# Side-chain substitutions in a minibinder against a DjlA domain protein

The target is the co-chaperone DjlA N-terminal domain-containing protein from Robiginitomaculum sp.

Target sequence: MTNTRADTLIEDYGKFTPMSMNEAGALAHRVFADGAASREEAEILLGACSLFDESDLGWRHVVSQEIQRHVLDDGQMRAGAEDWLIATLASLQTPQSISLDLVQGVMLAADNATAKLGQIGLRSALSCMKAVANDAQALSAQTG

Starting binder sequence: MTAEQLFEKAEDIWRFIIKRLAFLAGDDDDDGDDPDSYYDAYRYLLNFLDENDWDVDDDDIDSLLTVAAFLIAYDDDDDIDDFFRRRRRR

Folding the sequences together gives this model.
């Protein structure tokens, strides 16, 4: 079965990548016009993160936007959604930059996120900091 | 990656840490000043890691220090050695 809305979004994004964040967001809203991604579709979107470069800001924006729509109901974390998100990010080995985007976006939008989600966000931030530190050292060697 | 792009990336991560994670760690912000330097933010992060028994190693800590030094040097020409030797008073 290859015709979920998530599969459609992945295929359409792949034809036009890279998109701006606004273009990518508009595409996702058209694909998901009937309502937020289902649990199955959210997992498909997260699994597809390996298909696009981590520097692809359009894709990162789409994943963050649609996962937020899945886990939040008017600023409230849905029952079980926080635990599901934490487990799923680990299970799919989601890139740390995307995990950080997701956690940051959810925590900004949610009234009731807990420290469990915050701890996952910190782990992702530390991993991203390690990459930043390496790049900073490389950049300093170039100029110095 | 350009230095400007790297600075924006580093600053976004630091803002996430300062504004979101310290709050969730139970840091009471009722009358405290925001951290007014990357050194203060670094101190908050160390306390958060210690209090929550996070599995971090010396490489994680070194990376945070390296990024903090980069942010200070790029942002305003402050001496990186001053950043590590003393804390700004509020």
């Amino acid at each position: 079965m290859t015709n979920t809305r998530a599969d459609t979004l992945i295929e359409d994004y792949g034809k036009f990548t890279p998109m701006s964040m606004n273009e990518a967001g508009a595409l996702a809203h058209r694909v998901f016009a009937d309502g937020a991604a289902s649990r199955e579709e959210a997992e498909i979107l997260l699994g597809a993160c390996s298909l696009f470069d981590e520097s692809d800001l359009g894709w990162r924006h789409v994943v963050s936007q649609e996962i937020q729509r899945h886990v939040l109901d008017d600023g409230q974390m849905r029952a079980g959604a926080e635990d599901w998100l934490i487990a799923t990010l680990a299970s799919l080995q989601t890139p740390q930059s995307i995990s950080l985007d997701l956690v940051q976006g959810v925590m900004l939008a949610a009234d009731n996120a807990t420290a469990k989600l915050g701890q996952i966000g910190l782990r992702s931030a530390l991993s991203c900091m390690k990459a930043v530190a390496n790049d900073a050292q490389a950049l300093s060697a170039q100029t110095g | 990656m350009t230095a400007e792009q790297l600075f924006e990336k580093a600053e976004d991560i630091w803002r996430f840490i300062i504004k979101r994670l310290a709050f969730l760690a139970g840091d009471d912000d009722d009358d405290g000043d925001d951290p007014d330097s990357y050194y203060d933010a670094y101190r908050y992060l160390l306390n958060f890691l210690d209090e929550n028994d996070w599995d971090v190693d010396d490489d994680d800590i070194d990376s945070l220090l390296t990024v903090a030094a980069f942010l200070i040097a790029y942002d305003d020409d402050d001496d990186i050695d001053d950043f590590f030797r003393r804390r700004r008073r509020r």

All structures and binding effects described here come from computer prediction, not measurement.

## Leucine 6 and the first helix

Changing the binder's Leu6 to Asn probably gives far looser binding than the starting design, which remains the parent for further substitutions. Leu6, in helix 1, rests against the target's Val132, Asp135 and Ala136. With Asn, no reliable complex can be modelled. A polar amide is likely a poor replacement for a hydrocarbon side chain on this mostly nonpolar patch.

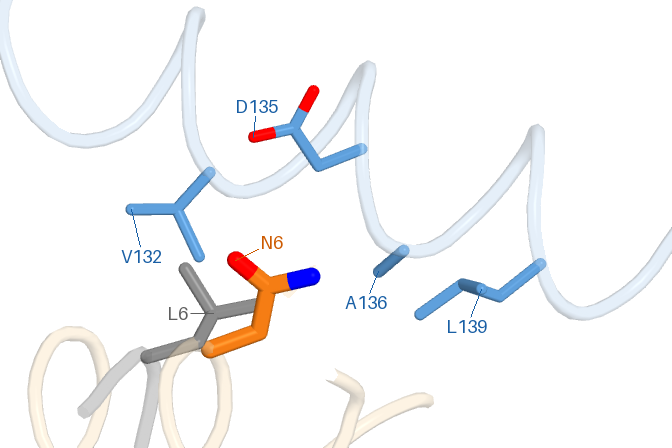
Leu6 to Asn beside the target's Val132, Asp135, Ala136 and Leu139, with the old side chain gray, the new one orange and target residues blue. The close-ups each come from a single predicted structure, whose polar contacts are dashed; the text counts only contacts that most of the models share.

Combining Ala10 to Arg, Phe16 to Tyr and Ser63 to Asn seems to hurt predicted binding badly, and the variant is dropped. In the parent, Ala10 grazes the target's Met129 and Val132, Phe16 lies across its Leu100, Val103, Gln104, Gly121 and Ala125, and Ser63 meets its Lys130. The variant has no dependable docked position. Each new side chain is larger, so crowding is plausible, but none can be singled out.

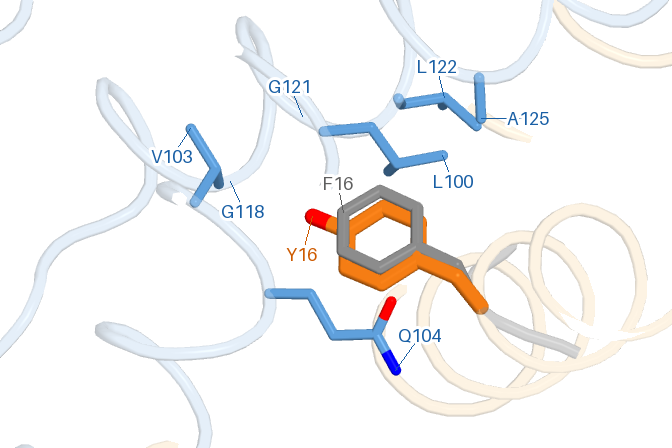
Phe16 to Tyr among target residues including Leu100, Val103, Gln104, Gly121 and Ala125.

With Leu21 to Glu and Leu49 to Asn, the modelled grip loosens greatly, leaving no trustworthy pose, and the parent stays. The binder's Leu21 has no lasting target contact, and its Leu49 only brushes the target's Leu122. Lost contacts therefore explain little. These leucines may instead support the binder's own fold, which polar replacements could disturb.

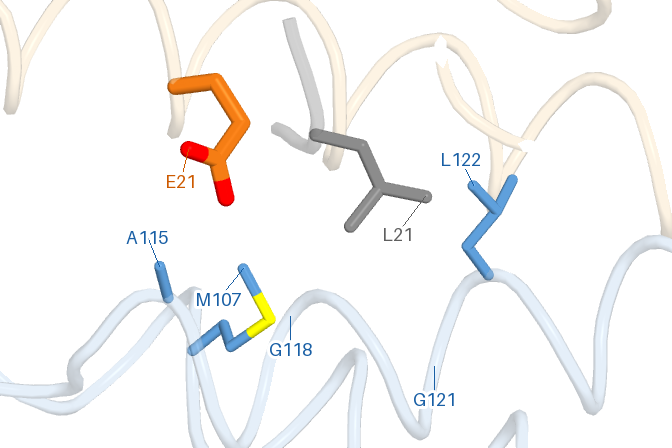
Leu21 to Glu, overlaid on the parent's pose, near the target's Met107, Ala115, Gly118, Gly121 and Leu122.

## The third helix and the loop before it

When Asp60 changes to Thr, predicted affinity climbs, and this variant becomes the parent. Asp60, in helix 3, forms a salt bridge with the target's Lys130, whereas Thr makes a hydrogen bond to it. The binder's Asp57 takes up the salt bridge, its Trp54 reaches the target's Leu126, and its Leu6 reaches the target's Leu139. The lysine thus keeps a charged partner while nonpolar packing spreads, which may account for the gain.

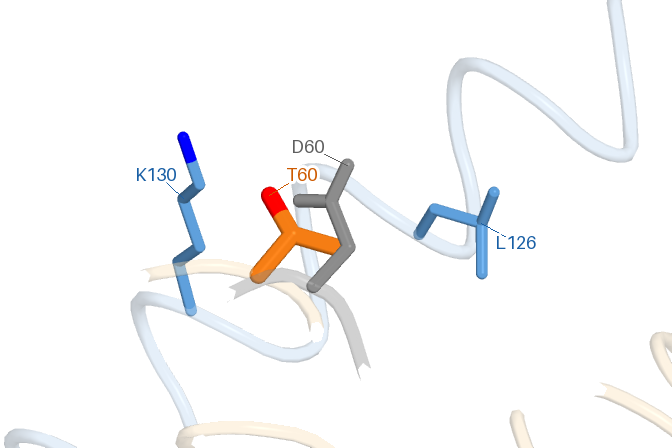
Asp60 to Thr beside the target's Leu126 and Lys130.

Trp54 to Phe together with Ser63 to Ala is a predicted setback and is not kept. From a binder loop, Trp54 covers the target's Gln119, Leu122, Arg123 and Leu126. The smaller Phe misses Leu126, while Ala63 meets the target's Lys130 just as Ser did. Other contacts shift both ways. Reduced ring coverage is a reasonable explanation, though the pair is not separated.

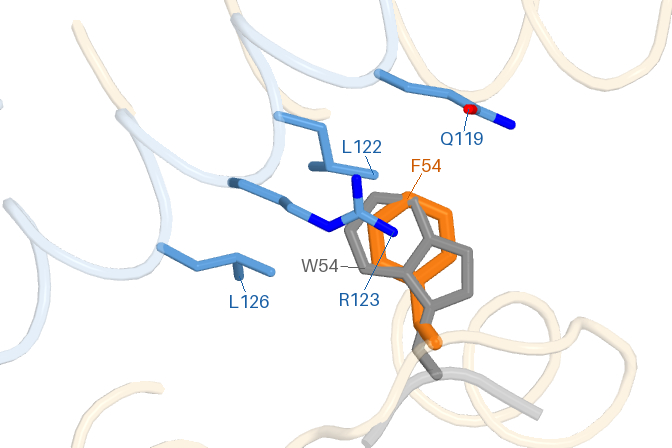
Trp54 to Phe against the target's Gln119, Leu122, Arg123 and Leu126.

## Contacts around the rim

A variant with Leu24 to Ile and Phe84 to Leu is probably indistinguishable from the parent in binding, so the parent stands. Leu24 touches the target's Ala115, Gly118, Gln119 and Leu122, of which Ile keeps only Gln119. Phe84, in helix 4, lies against the target's Leu139 and Ser140, with a backbone hydrogen bond to the latter, and Leu loses these contacts. Evidently, not every modelled contact matters much.

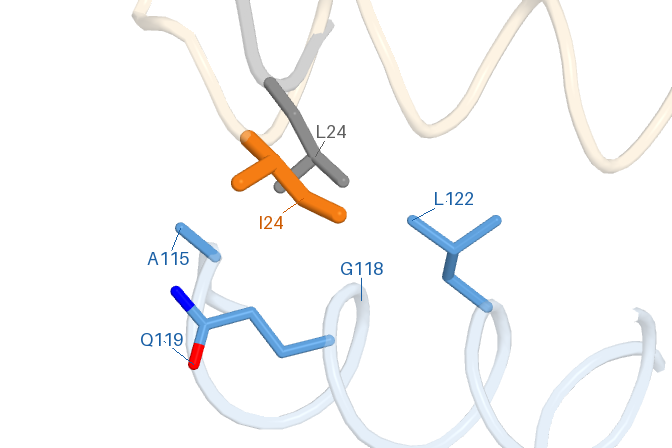
Leu24 to Ile near the target's Ala115, Gly118, Gln119 and Leu122.

Asp55 to Pro appears to weaken computed binding and is set aside. Neither side chain at this loop position holds a target contact. Elsewhere, the binder's Thr60 gains the target's Leu126 and its Phe84 loses the target's Leu139, which hardly explains the result. Proline restricts the backbone and may strain the loop that presents Trp54.

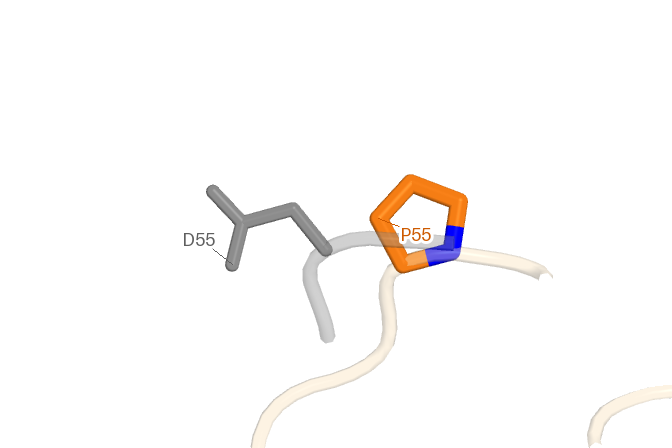
Asp55 to Pro, with no target residue close enough to be drawn.

## The face toward target Met129 and Val132

The predicted hold on the target slackens sharply with Leu6 to Tyr and Arg87 to Asn, and neither is retained. Tyr6 still meets the target's Val132, Asp135 and Ala136 and adds a hydrogen bond to the Val132 backbone, but loses Leu139. Asn87 gives up the arginine's contact with the target's Gln137, and the binder's Ile17 comes away from the target's Met129. A new hydrogen bond may not repay disturbed packing.

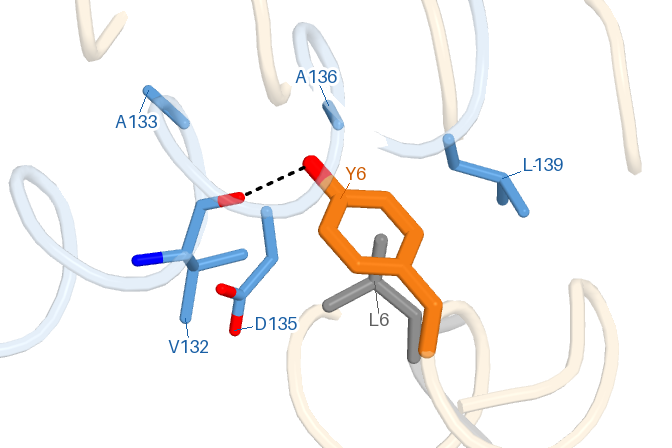
Leu6 to Tyr beside the target's Val132, Ala133, Asp135, Ala136 and Leu139.

With Ala10 to Phe and Leu64 to Trp, expected affinity falls steeply, so the parent is unchanged. Ala10 lies just within reach of the target's Met129 and Val132, and Leu64 sits against its Leu126 and Met129. No credible complex emerges for the variant. The large rings may overfill the space around that methionine, however well their nonpolar character suits it.

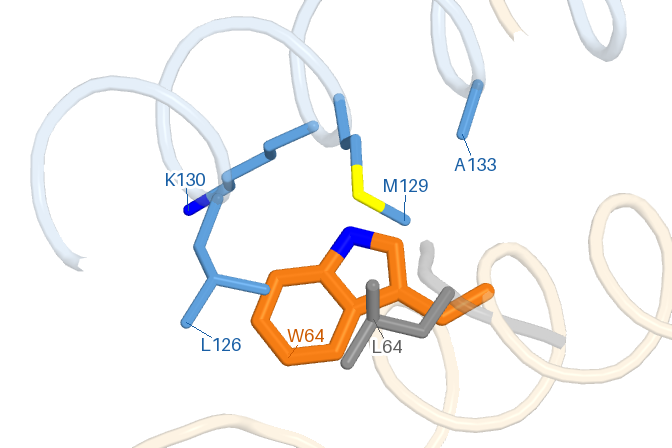
Leu64 to Trp near the target's Leu126, Met129, Lys130 and Ala133.

Met1 to Pro is predicted to be a neutral change and is not adopted here. Both side chains touch the target's Asp135 from the binder's N-terminus. A chain end can usually adjust freely, which may explain the tolerance.

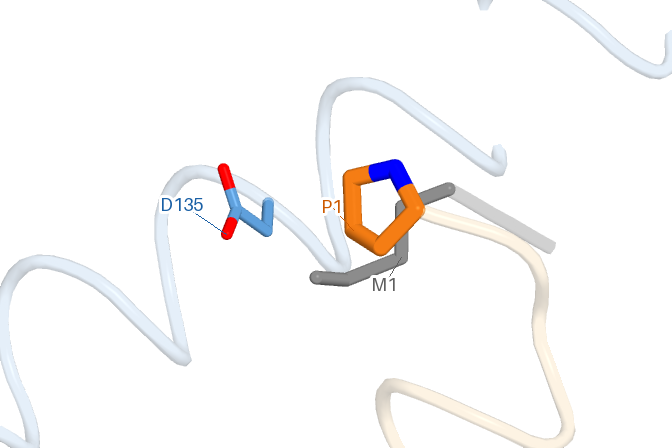
Met1 to Pro beside the target's Asp135.

Ala10 to Glu probably binds far more loosely than the parent and is discarded. Alanine's light contact with the target's Met129 and Val132 gives way to a complex that cannot be placed with confidence. This time the position changes alone, and Glu may bring both bulk and charge into a tight nonpolar gap. A shortage of room would also fit the Arg and Phe variants.

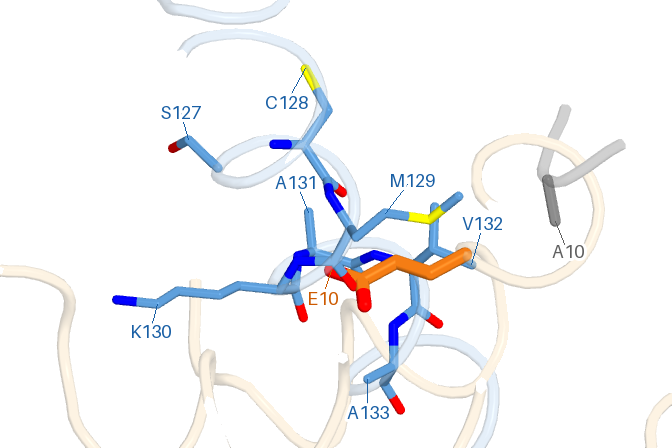
Ala10 to Glu, overlaid on the parent's pose, facing the target's Ser127 to Ala133, including Met129 and Val132.

## Aromatic and aliphatic packing across the site

Arg20 to Ser, Gly32 to Leu and Trp54 to Phe together seem to harm modelled binding and are left behind. Ser20 only skims the target's Met107, where Arg rested firmly, and loop position 32 stays clear of the target. Phe54 keeps only Leu122 from the tryptophan's patch on the target. The binder's Phe16, Phe23 and Thr60 gain contacts, apparently too little to offset the shortened side chains.

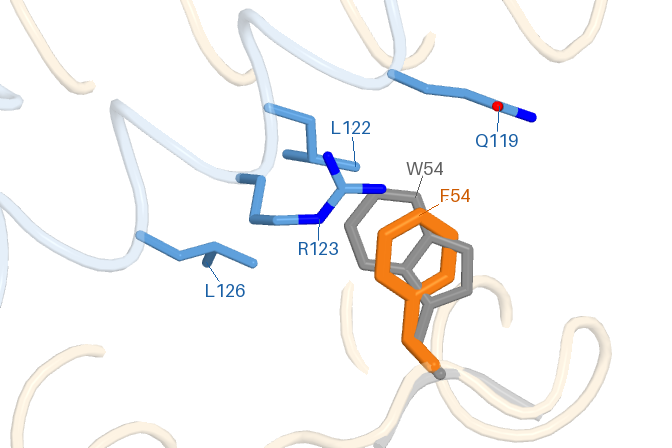
Trp54 to Phe with the target's Gln119, Leu122, Arg123 and Leu126.

The computed grip weakens drastically with Phe70 to Ser and Phe84 to Lys, and the parent remains. Phe70 just reaches the target's Ala136, while Phe84 meets its Leu139 and Ser140. The variant yields no reliable pose. Since the Leu84 variant loses those contacts without an overall penalty, the trouble here may lie with Ser70, or with replacing nonpolar groups that support the fold.

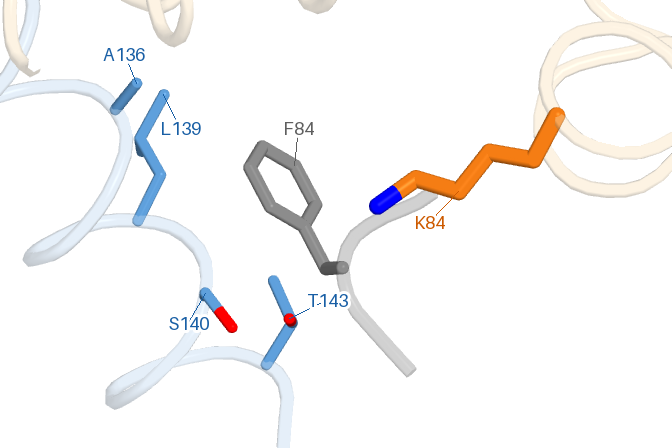
Phe84 to Lys, overlaid on the parent's pose, near the target's Ala136, Leu139, Ser140 and Thr143.

Where Ile13 to Trp and Val67 to Met are made, predicted affinity drops a long way, and both are rejected. Ile13 fits against the target's Leu100, Ala125 and Met129, and Val67 against its Met129, Val132 and Ala133. The variant cannot be docked convincingly. Compact, branched side chains probably suit this closely packed centre better than longer or wider ones.

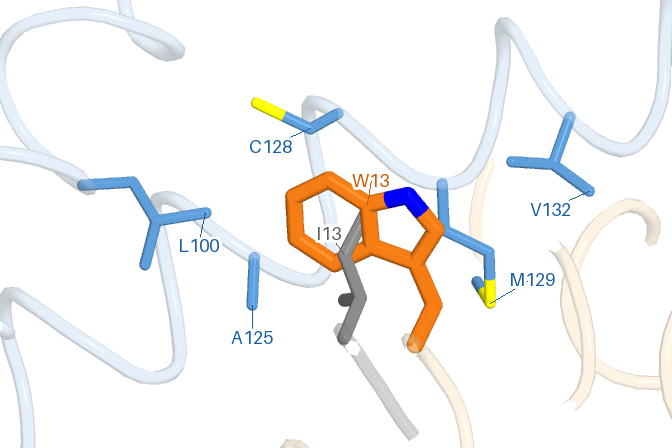
Ile13 to Trp among the target's Leu100, Ala125, Cys128, Met129 and Val132.

## The two ends of the first helix

Lys19 to Arg with Phe23 to Met is a predicted improvement, and the pair enters the parent. Position 19 has no persistent target contact with either residue. Phe23 touches the target's Thr114 and Ala115, whereas Met touches its Met107 and Thr114, and the binder's Arg20 gains the target's Gly118. Flexible methionine may follow this surface better than a rigid ring, although Arg19 could contribute indirectly.

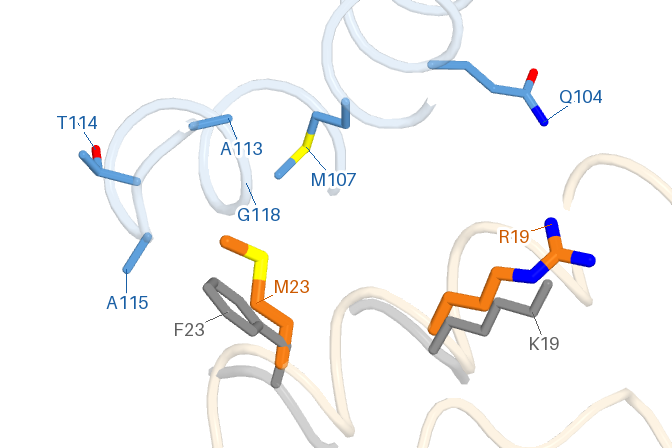
Phe23 to Met and Lys19 to Arg near target residues including Met107, Thr114, Ala115 and Gly118.

Leu6 to Tyr with Leu49 to Met is probably much weaker in binding than this parent and goes no further. Tyr6 keeps all the leucine's partners and again hydrogen-bonds to the backbone of the target's Val132, while position 49 still grazes the target's Leu126. Despite gains elsewhere, the binder's Ile17 loses the target's Met129, and its Arg20 and Met23 also shed contacts. Both Tyr6 variants lose that Ile17 contact, suggesting that the ring displaces helix 1.

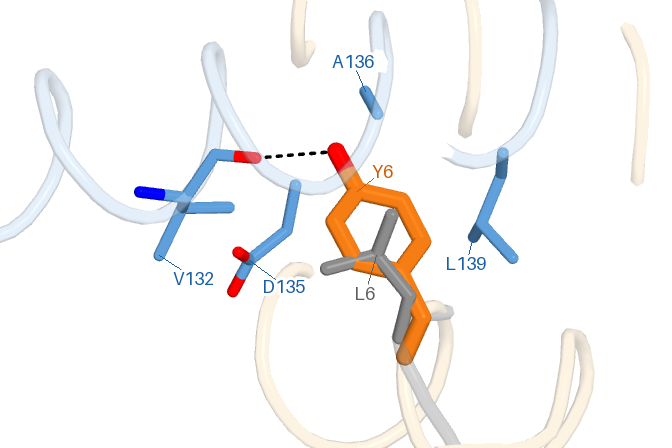
Leu6 to Tyr against the target's Val132, Asp135, Ala136 and Leu139.

Phe16 to Tyr, Trp54 to Phe and Phe84 to Ser appear to damage predicted binding severely and are not carried forward. Tyr16 keeps the same target partners, Leu100, Gln104, Gly121 and Ala125. Phe54 loses the target's Gln119, Ser84 loses its Leu139, Ser140 and Thr143, and the binder's Met23 leaves the target's Met107 and Thr114. Every Phe54 variant covers less of the target and fares worse, though none isolates that substitution.

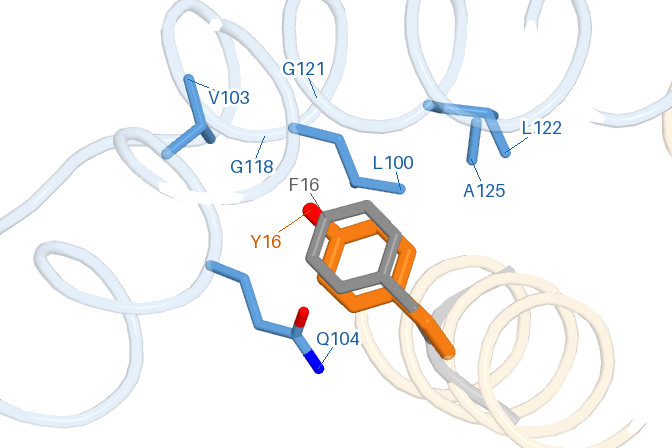
Phe16 to Tyr near target residues including Leu100, Gln104, Gly121 and Ala125.

With Met1 to Pro, Ala69 to Ile and Leu71 to Met, the modelled grip tightens, and all three join the parent. Pro1 settles against the target's Asp135, where Met only brushed that residue and Leu139. Positions 69 and 71, in helix 3, have no steady target contact before or after. The contacts do not explain the gain. Pro1 alone was neutral in an earlier parent, so altered packing within the binder is one possibility.

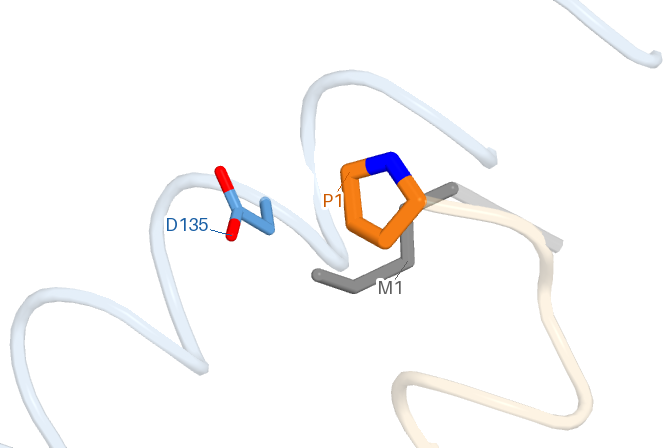
Met1 to Pro next to the target's Asp135.

## What the target asks of a binder

The best design carries Met1 to Pro, Lys19 to Arg, Phe23 to Met, Asp60 to Thr, Ala69 to Ile and Leu71 to Met. It is predicted to bind far better than the starting design, with a confidently modelled interface.

Final binder sequence: PTAEQLFEKAEDIWRFIIRRLAMLAGDDDDDGDDPDSYYDAYRYLLNFLDENDWDVDDDTIDSLLTVAIFMIAYDDDDDIDDFFRRRRRR

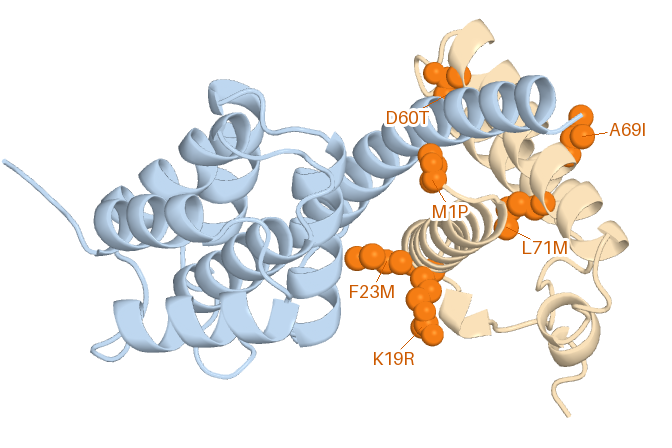
The whole final complex, with the target pale blue, the binder pale orange and side chains that differ from the start as orange spheres.

The predictions favor a closely fitted nonpolar face along the target's helix from Leu122 to Leu139. On the binder, Leu6 covers one end, while Ile13, Trp14, Ile17, Leu64 and Val67 surround the target's Met129. Position 10 does best as a small alanine. The binder's Phe16 spreads over the target's Leu100, Gly121 and Ala125, and its broad Trp54 ring spans the target's Gln119 to Leu126.

Toward the edges, the favored designs have a long Arg20 and a flexible Met23 beside the target's Met107. They also prefer Thr to Asp at binder position 60, although its hydrogen bond to the target's Lys130 is not evident in the final model.

The predictions argue against Asn at binder position 6, Glu at 10 and Pro at 55, each tested alone. Combined substitutions also caution against Tyr at 6 or 16, extra bulk at 10, 13, 64 or 67, a smaller ring at 54, and polar replacements for nonpolar residues that may support the fold.